Student: The target is a bacterial stress responsive protein: MLKHIVLWKIKNEFQGVPKYQLIQEFKEKLERLPELISDIIHLQVFVNFEGEGEQFCDICLFSIHADRDSLKRYDAHPEHQKVLSFAKNIVTERRVVDALS

The starting antibody Fv is: VH: QVQLVQSGAEVVKPGASVKVSCKASGYDFTWYLMHWVRQAPGQGLEWIGSIDAGDGETNYAQKFQGRATLTVDTSISTAYMELSRLRSDDTAVYYCTRLDTLSGSSRRVWGKGTTVTVSS VL: DIVMTQTPLSLSVTPGQPASISCKSSQSLNEYTWRLRLSWYLQKPGQSPQSLIYKLSNRVSGVPDRFSGSGSGTDFTLKISRVEAEDVGVYYCGQSLNKRLTFGSGTKVEIK

Folding the sequences together gives this model.
């Protein structure tokens, strides 16, 4: 199975919405994906409870997919693209690890 | 905060159709799937189908294929379930339900139900 | 569609005693898939169903810790470690794979 790990940093504010609320909204949108995308074997979202400085990210996605082709279908899925369009407005940094196990 | 408000009770004749509405509030309506589930008196929960409020894609239980029609009107955040060629065994409470991911608990929010009675 | 088979169909339990409800699926799926899509619901008399357990074993906020869900393969279990009067109702397992939502037949829990 392929493990997909994504870390993001989030803006301090966007259109009057503070960072904490942006993070919660992003988490909610990510967590709906398993109902909509069958290529998701597993999905969890983690929010950094406390951290300061450049080394910390704000939110993490951990997902499991069957293989590379399944991950590609997930990436291209319209529901995933909707989340990416939302995330584009609020994300300042994105890091990814894809691992086979 | 998420609310699903269903239309009122219906009494209909065999052979007719009924259309039940479910008005949603408190979330981004086009981002979630809406399911329809019914419960006949004294019976368990029976899935009818689902509709993606974003693109109108539908899925139906085989039993309801060809009789049930699910639609949405995104301008008023409302989902509809129409059931045609009604029979006495279609008498049931009809629920709309959707996944709520607010607060990190993946729970379902259910409407109060719409009682549809098919009178002989 | 995946068929969910519940046993028993009814339980009559002395208050304070444990209860266990079994749910079996017609298909064996990957354990991670079940962890994502297997849920339990409670319908109290005269009410709409309400979520009890999500993602196989996670309690919905406000659900007492006497409720626990477990399982793998085709076999899933809801346990109530100590049944109380407020637990009366019909319990359903449900699964949400492939944009479908199918339920077990239900288990009625009553107090002796």
């Amino acid at each position: 199975m392929l493990k997909h790990i994504v870390l993001w940093k989030i803006k301090n504010e966007f259109q009057g919405v503070p960072k904490y609320q942006l993070i919660q909204e992003f988490k909610e949108k990510l967590e709906r994906l398993p109902e909509l995308i069958s290529d998701i074997i597993h999905l969890q979202v983690f929010v950094n409870f406390e951290g300061e400085g450049e080394q910390f990210c704000d939110i993490c996605l951990f997902s499991i997919h069957a293989d590379r082709d399944s991950l590609k279908r997930y990436d291209a899925h319209p529901e995933h693209q909707k989340v990416l369009s939302f995330a584009k407005n609020i994300v300042t940094e994105r890091r990814v690890v894809d691992a086979l196990s | 905060q998420v609310q699903l408000v269903q239309s009122g009770a219906e009494v209909v004749k065999p052979g007719a159709s009924v259309k039940v509405s479910c008005k949603a509030s408190g979330y981004d309506f086009t981002w979630y799937l809406m399911h329809w589930v019914r419960q006949a008196p004294g019976q368990g929960l029976e899935w009818i189908g689902s509709i993606d409020a974003g693109d109108g894609e539908t899925n139906y239980a085989q039993k309801f294929q060809g009789r049930a029609t699910l639609t949405v009107d995104t301008s008023i955040s409302t989902a509809y379930m129409e059931l045609s060629r009604l029979r006495s065994d279609d008498t049931a409470v009809y629920y709309c339900t959707r996944l709520d991911t607010l607060s990190g608990s993946s729970r379902r929010v259910w409407g109060k139900g719409t009682t549809v009675t098919v009178s002989s | 569609d995946i068929v969910m088979t519940q046993t028993p169909l009814s339980l009559s339990v002395t208050p304070g005693q444990p209860a266990s409800i079994s749910c079996k699926s017609s298909q064996s799926l990957n354990e991670y898939t079940w962890r994502l899509r297997l849920s339990w619901y409670l319908q109290k008399p005269g009410q709409s169903p309400q979520s009890l357990i999500y993602k196989l074993s996670n309690r919905v906020s406000g659900v007492p810790d006497r409720f626990s869900g477990s399982g793998s393969g085709t076999d899933f279990t809801l346990k109530i470690s100590r049944v109380e009067a407020e637990d009366v109702g019909v319990y359903y397992c449900g699964q949400s794979l492939n944009k479908r939502l199918t339920f077990g037949s239900g288990t009625k829990v009553e107090i002796k």

How does it sit?

Tutor: Every structure and binding effect here is computed, with none measured. H: and L: mark the heavy and light chains, each numbered sequentially.

The heavy chain covers a helical patch on the target. H:Trp31 lies against target Lys29, Arg32, Lys82 and Val83, while H:His35, H:Leu33, H:Leu99 and H:Arg108 surround target Glu35. The light chain's CDR-L1 reaches the neighbouring loop and strands, around target Ile41 and His42.

Student: The first round combines H:p.Leu33Ala, H:p.Gly104Ala and L:p.Lys99Leu. H:Leu33 rests on target Glu35 and Leu36, H:Gly104 grazes target Lys27, and L:Lys99 meets target Leu36. What do these mutations do to predicted binding?

Tutor: They weaken it greatly, leaving no reliable pose. Both side chains covering target Leu36 change, which may matter, but we cannot separate the three effects.

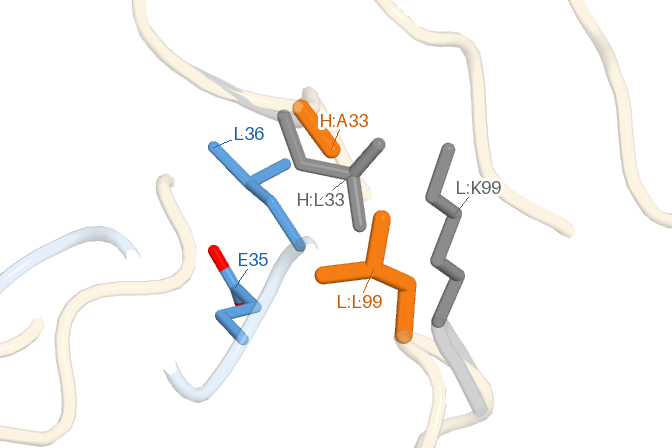
H:p.Leu33Ala and L:p.Lys99Leu overlaid on the earlier pose near target Glu35 and Leu36, with old side chains gray, new ones orange and target residues blue. Each close-up shows one of several predicted models, with close polar atoms joined by dashes; only those that persist from model to model count as bonds in the text.

Student: Next come H:p.Leu99Ile, H:p.Arg108His and L:p.Leu36Asn. H:Leu99 touches target Glu35, H:Arg108 forms a salt bridge with it, and L:Leu36 leans on target Pro34 and His42. In what direction, if any, does predicted binding move?

Tutor: Sharply downward, with no dependable placement. Histidine is shorter than arginine and mostly neutral, so a lost salt bridge is one possible cause.

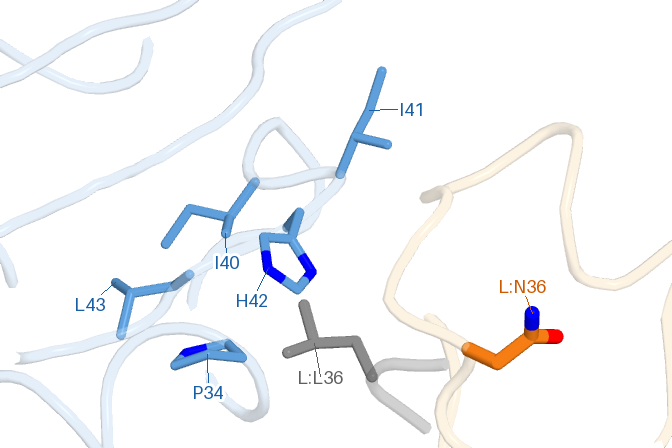
L:p.Leu36Asn overlaid on the earlier pose near target Pro34, His42 and Leu43.

Student: Take L:p.Asn30Asp, L:p.Leu36Ile and L:p.Arg37Leu. L:Asn30 brushes target Met1 and Ile41, L:Leu36 meets target Pro34 and His42, and L:Arg37 hydrogen-bonds to the target backbone at Pro34, Ile37 and Ile40. Is predicted binding lost?

Tutor: Yes, it declines steeply, and the pose becomes uncertain. Leucine's side chain cannot donate arginine's hydrogen bonds, though the other mutations may contribute too.

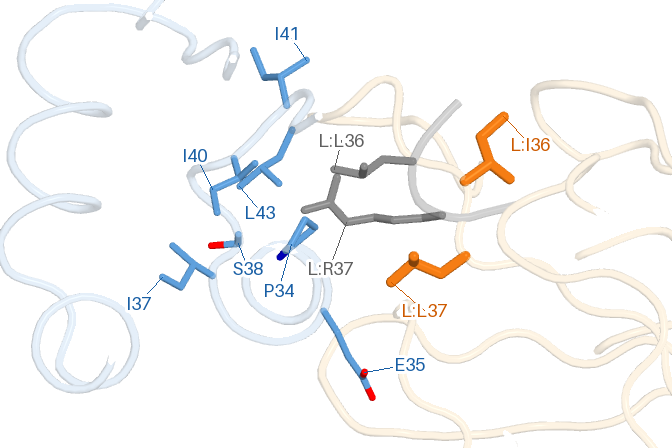
L:p.Arg37Leu and L:p.Leu36Ile beside target Pro34, Ile37 and Ile40.

Student: H:Leu102, in CDR-H3, lies against target Glu28. What does H:p.Leu102Ser do?

Tutor: It strengthens predicted binding, and this becomes the best design so far. Serine still touches target Glu28. A small polar group may suit that charged surface better than a greasy one, although no new hydrogen bond appears.

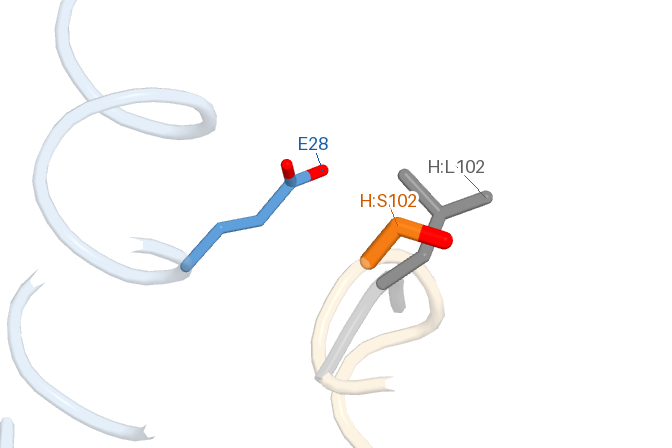
H:p.Leu102Ser beside target Glu28.

Student: L:Thr33 only skims target Ile41. Which way does L:p.Thr33Lys move binding, if at all?

Tutor: Far downward in the prediction, with no trustworthy pose. Such a faint original contact doesn't explain so large a drop.

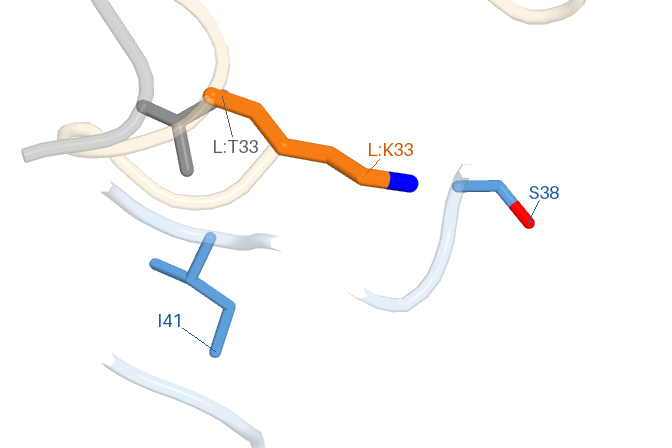
L:p.Thr33Lys beside target Ser38 and Ile41.

Student: Now H:p.Trp31Tyr, H:p.Tyr32Trp and H:p.Arg108Gln. H:Trp31 covers target Lys29, Arg32, Lys82 and Val83, with a backbone hydrogen bond to Arg32. H:Tyr32 also touches that arginine, and H:Arg108 pairs with target Glu35. Is predicted binding lost?

Tutor: Yes, it falls heavily, and no clear pose emerges. Resizing both rings could spoil their fit, and glutamine lacks the charge for a salt bridge. Either might be responsible.

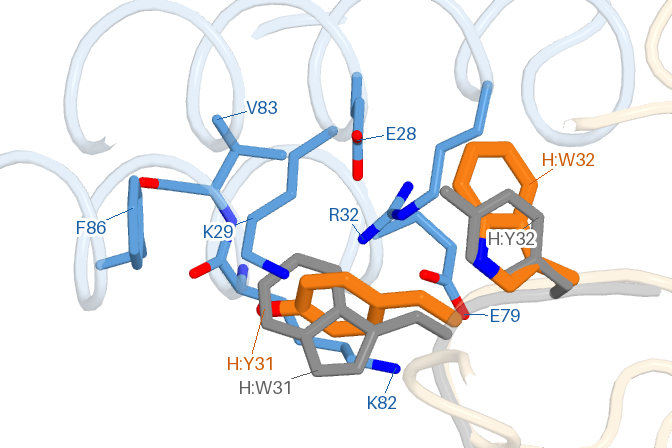
H:p.Trp31Tyr and H:p.Tyr32Trp overlaid on the earlier pose near target Lys29, Arg32, Lys82 and Val83.

Student: H:Leu99 sits against target Glu35. What does H:p.Leu99Phe do?

Tutor: It weakens modelled binding. Phenylalanine keeps the contact, but its rigid ring may fit less well around that closely surrounded glutamate.

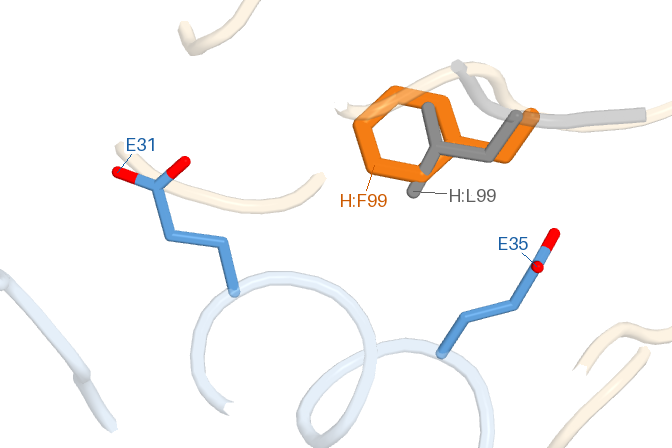
H:p.Leu99Phe beside target Glu31 and Glu35.

Student: Consider H:p.Asp28Ser, H:p.Tyr32Asn and L:p.Leu36Thr. H:Asp28 forms a salt bridge with target Lys29, H:Tyr32 rests on target Arg32, and L:Leu36 on target Pro34 and His42. Where does predicted binding go?

Tutor: A long way down, without a convincing pose. A charge pair and an aromatic contact disappear alongside the light-chain change, so no single mutation can be blamed.

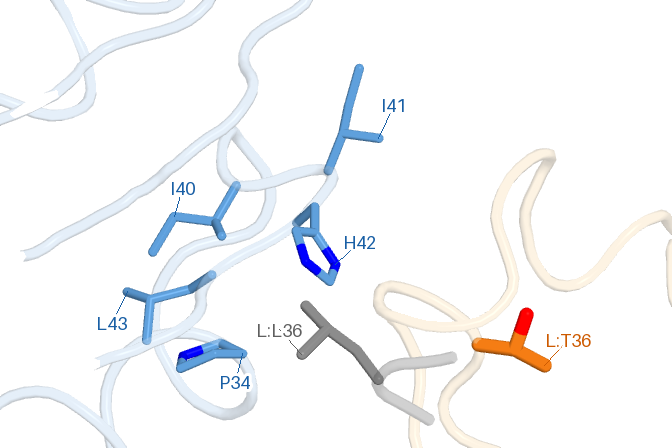
L:p.Leu36Thr overlaid on the earlier pose near target Pro34, His42 and Leu43.

Student: H:p.Arg108Thr alone replaces the salt-bridge partner of target Glu35. Is binding lost?

Tutor: Yes, the predicted decline is large, and the Fv has no reliable placement. With this position isolated, I infer that arginine's reach and positive charge matter. That also fits the histidine and glutamine variants.

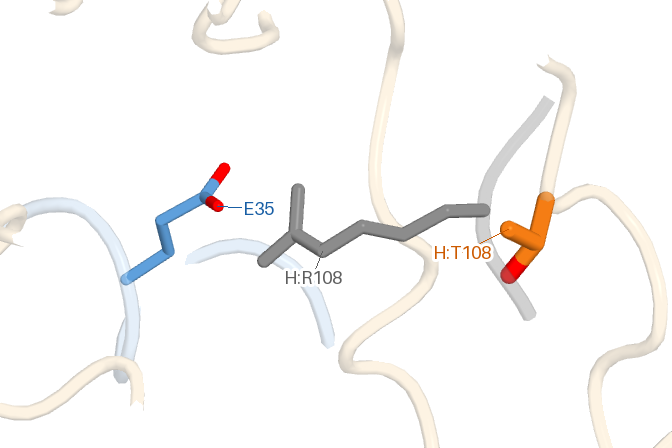
H:p.Arg108Thr overlaid on the earlier pose near target Glu35.

Student: H:Leu33 contacts target Glu35 and Leu36. What does H:p.Leu33Ile do?

Tutor: It greatly weakens predicted binding, leaving the pose unresolved. Isoleucine is as large as leucine but branches nearer the backbone, so exact shape probably matters. The earlier alanine would not reproduce that shape either.

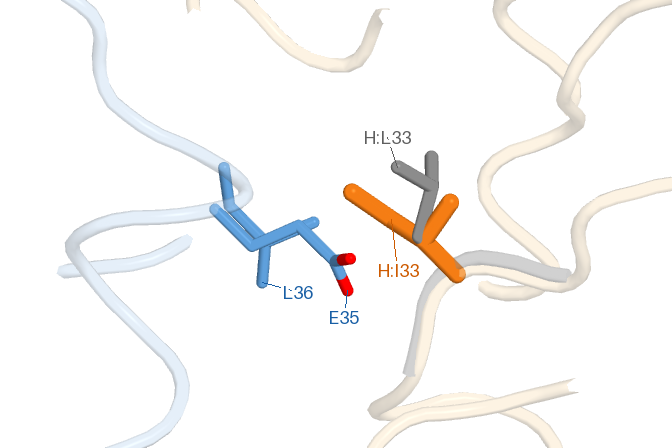
H:p.Leu33Ile overlaid on the earlier pose near target Glu35 and Leu36.

Student: L:Tyr32 lies on target Met1, His42 and Ile64. In what direction, if any, does L:p.Tyr32Lys move binding?

Tutor: Predicted binding stays about where it is, so we keep tyrosine. Lysine touches target Met1 and Ile41. Elsewhere, H:Trp31 picks up target Phe86, L:Leu36 reaches target Ile40, and L:Arg37 bonds to the backbone of target Ile37. These adjustments may offset losing the ring.

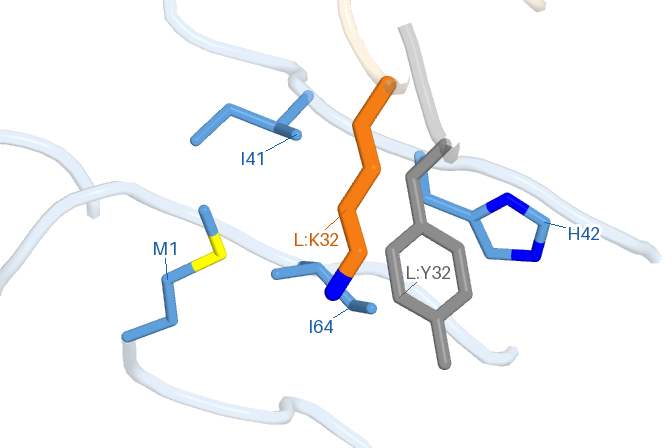
L:p.Tyr32Lys among target Met1, Ile41, His42 and Ile64.

Student: Next are H:p.Arg108Ser, L:p.Asn30Ala and L:p.Thr33Lys. H:Arg108 pairs with target Glu35, both light-chain residues graze target Ile41, and L:Asn30 also brushes target Met1. Is predicted binding lost?

Tutor: Yes, by a wide margin, with no dependable pose. Losing the salt bridge is a likely contributor, but L:p.Thr33Lys alone also fares badly on this background.

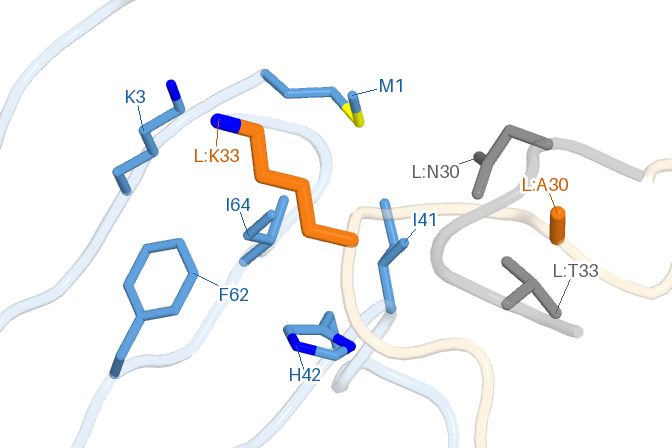
L:p.Thr33Lys and L:p.Asn30Ala overlaid on the earlier pose near target Met1, Ile41 and His42.

Student: L:Lys99, in CDR-L3, rests on target Leu36. What does L:p.Lys99Gly do?

Tutor: It weakens predicted binding severely, and no pose is convincing. Glycine removes the side chain covering that leucine and may loosen the loop. The earlier variant with leucine here also drops, though with other mutations, so any greasy replacement may not be enough.

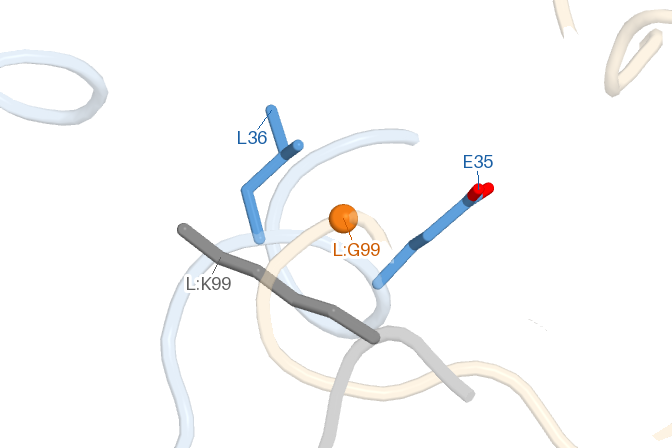
L:p.Lys99Gly beside target Glu35 and Leu36.

Student: L:Leu36 leans on target Pro34 and His42. Which way, if any, does L:p.Leu36Asp move binding?

Tutor: Upward in the prediction, making this the best design so far. Aspartate keeps touching target His42 and hydrogen-bonds both to it and to the backbone of target Leu43. Its carboxylate appears well matched to that strand edge. Asparagine, isoleucine and threonine appear only in combinations, so their own effects remain unknown.

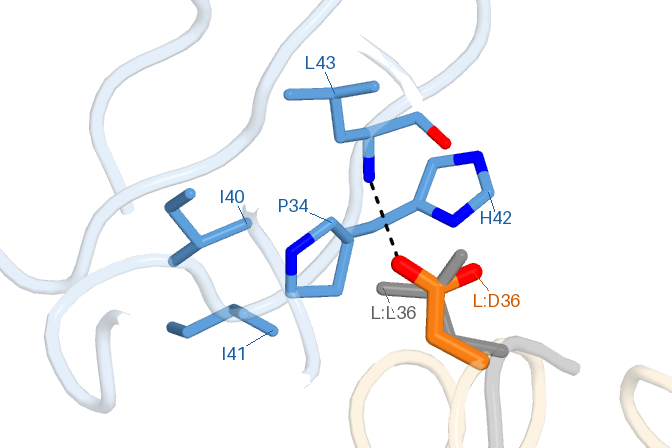
L:p.Leu36Asp beside target Pro34, His42 and Leu43.

Student: Now H:p.Tyr32Gln, L:p.Arg35Asp and L:p.Arg37Glu. H:Tyr32 touches target Arg32, and L:Arg35 skims target His42. L:Arg37 rests on target Pro34 and bonds to the target backbone at Pro34, Ile40 and Ile41. Is predicted binding lost?

Tutor: Yes, it drops far, and the Fv adopts a different pose. H:Gln32 hydrogen-bonds to target Glu25, and L:Glu37 lies against target Arg32 in a salt bridge, but both new acids sit near the like charge of target Glu31. Glutamate cannot donate arginine's hydrogen bonds, which may help explain the shift.

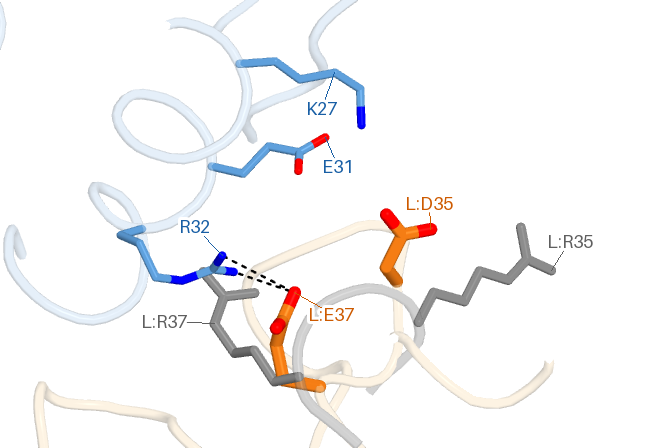
L:p.Arg37Glu and L:p.Arg35Asp near target Lys27, Glu31 and Arg32, with the old binder overlaid on the new pose.

Student: Take H:p.Asp52Asn, H:p.Ser103Gly and L:p.Val60Ala. H:Asp52 sits near the like charge of target Glu79, and the other two have no lasting target contact. What do they do?

Tutor: They strengthen predicted binding, and all three carry forward into the best design so far. H:Asn52 hydrogen-bonds to target Glu79, although H:Asp55 now lies near that acid. H:Gly103 grazes target Glu28, and L:Ala60 still has no steady contact. Trading repulsion for a hydrogen bond is a plausible reason, but its share isn't isolated.

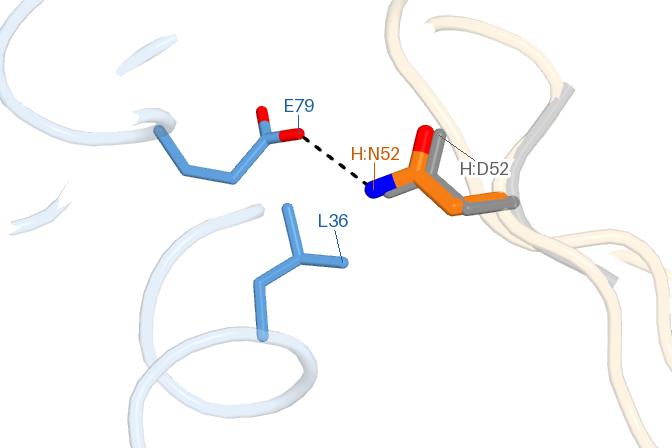
H:p.Asp52Asn beside target Leu36 and Glu79.

Student: Then come H:p.Glu57Asp, L:p.Thr33Lys and L:p.Arg35Lys. H:Glu57 has no steady contact, L:Thr33 brushes target Ile41, and L:Arg35 brushes target His42. In what direction, if any, does predicted binding move?

Tutor: It stays roughly put, so none is kept. L:Lys33 lies against target Ile41 with a hydrogen bond between their backbones, L:Lys35 touches target His42, and L:Arg37 gains contact with target Pro34. H:Asp57 remains uninvolved. The extra contacts bring no evident benefit.

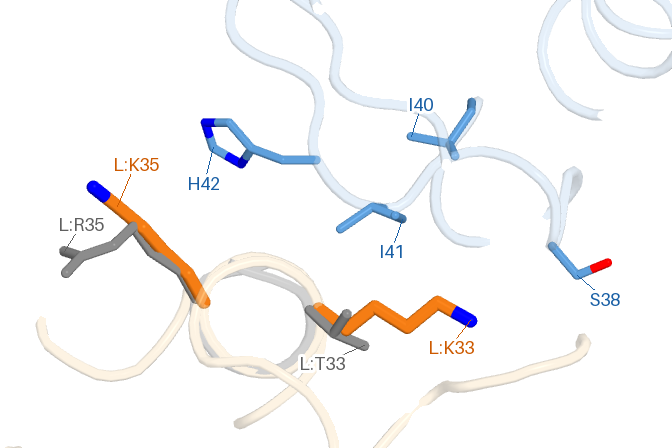
L:p.Thr33Lys and L:p.Arg35Lys beside target Ile41 and His42.

Student: L:Thr33 still only skims target Ile41. Is binding lost with L:p.Thr33Lys alone on this background?

Tutor: No, predicted binding is about preserved, and we keep threonine. Lysine again touches target Ile41, with the same backbone hydrogen bond. Since this mutation causes a large predicted drop earlier, the intervening changes may make the interface more tolerant.

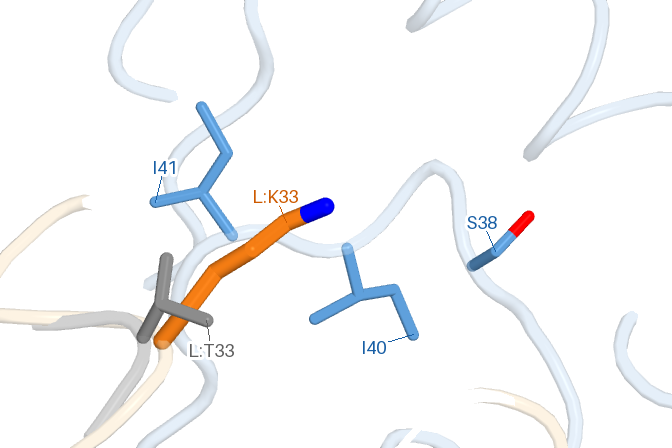
L:p.Thr33Lys beside target Ser38, Ile40 and Ile41.

Student: Which design is best overall?

Tutor: The one carrying H:p.Asp52Asn, H:p.Leu102Ser, H:p.Ser103Gly, L:p.Leu36Asp and L:p.Val60Ala. It is predicted to bind far better than the start, and its modelled pose is reliable.

Its sequence is: VH: QVQLVQSGAEVVKPGASVKVSCKASGYDFTWYLMHWVRQAPGQGLEWIGSINAGDGETNYAQKFQGRATLTVDTSISTAYMELSRLRSDDTAVYYCTRLDTSGGSSRRVWGKGTTVTVSS VL: DIVMTQTPLSLSVTPGQPASISCKSSQSLNEYTWRDRLSWYLQKPGQSPQSLIYKLSNRASGVPDRFSGSGSGTDFTLKISRVEAEDVGVYYCGQSLNKRLTFGSGTKVEIK

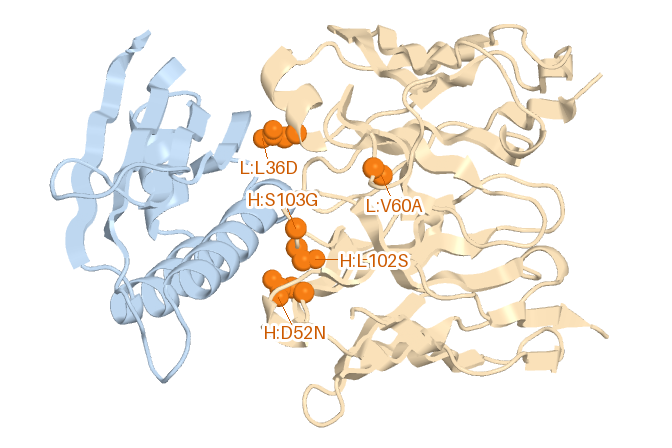
The whole final complex, with the target pale blue, the binder pale orange and side chains that differ from the start as orange spheres.

Student: What does this target want from a binder?

Tutor: The predictions favor a close fit around target Glu35 and Leu36. That means a long positive side chain at H:Arg108, leucine's shape at H:Leu33 and H:Leu99, and the reach of L:Lys99, with H:His35 supplying a hydrogen bond.

They also favor polar partners nearby: L:Asp36 for target His42 and the Leu43 backbone, small H:Ser102 near target Glu28 and, less certainly, neutral H:Asn52 for target Glu79. The modelled interface further relies on the rings of H:Trp31 and H:Tyr32, the H:Asp28 salt bridge to target Lys29, and L:Arg37's bonds to the target backbone, though none of these is changed alone.

The predictions argue against removing H:Arg108's charge, reshaping the two heavy-chain leucines or stripping away L:Lys99's side chain, and suggest caution with acids facing target glutamates. L:Tyr32 and L:Thr33 can accept lysine on some backgrounds, but without a predicted gain.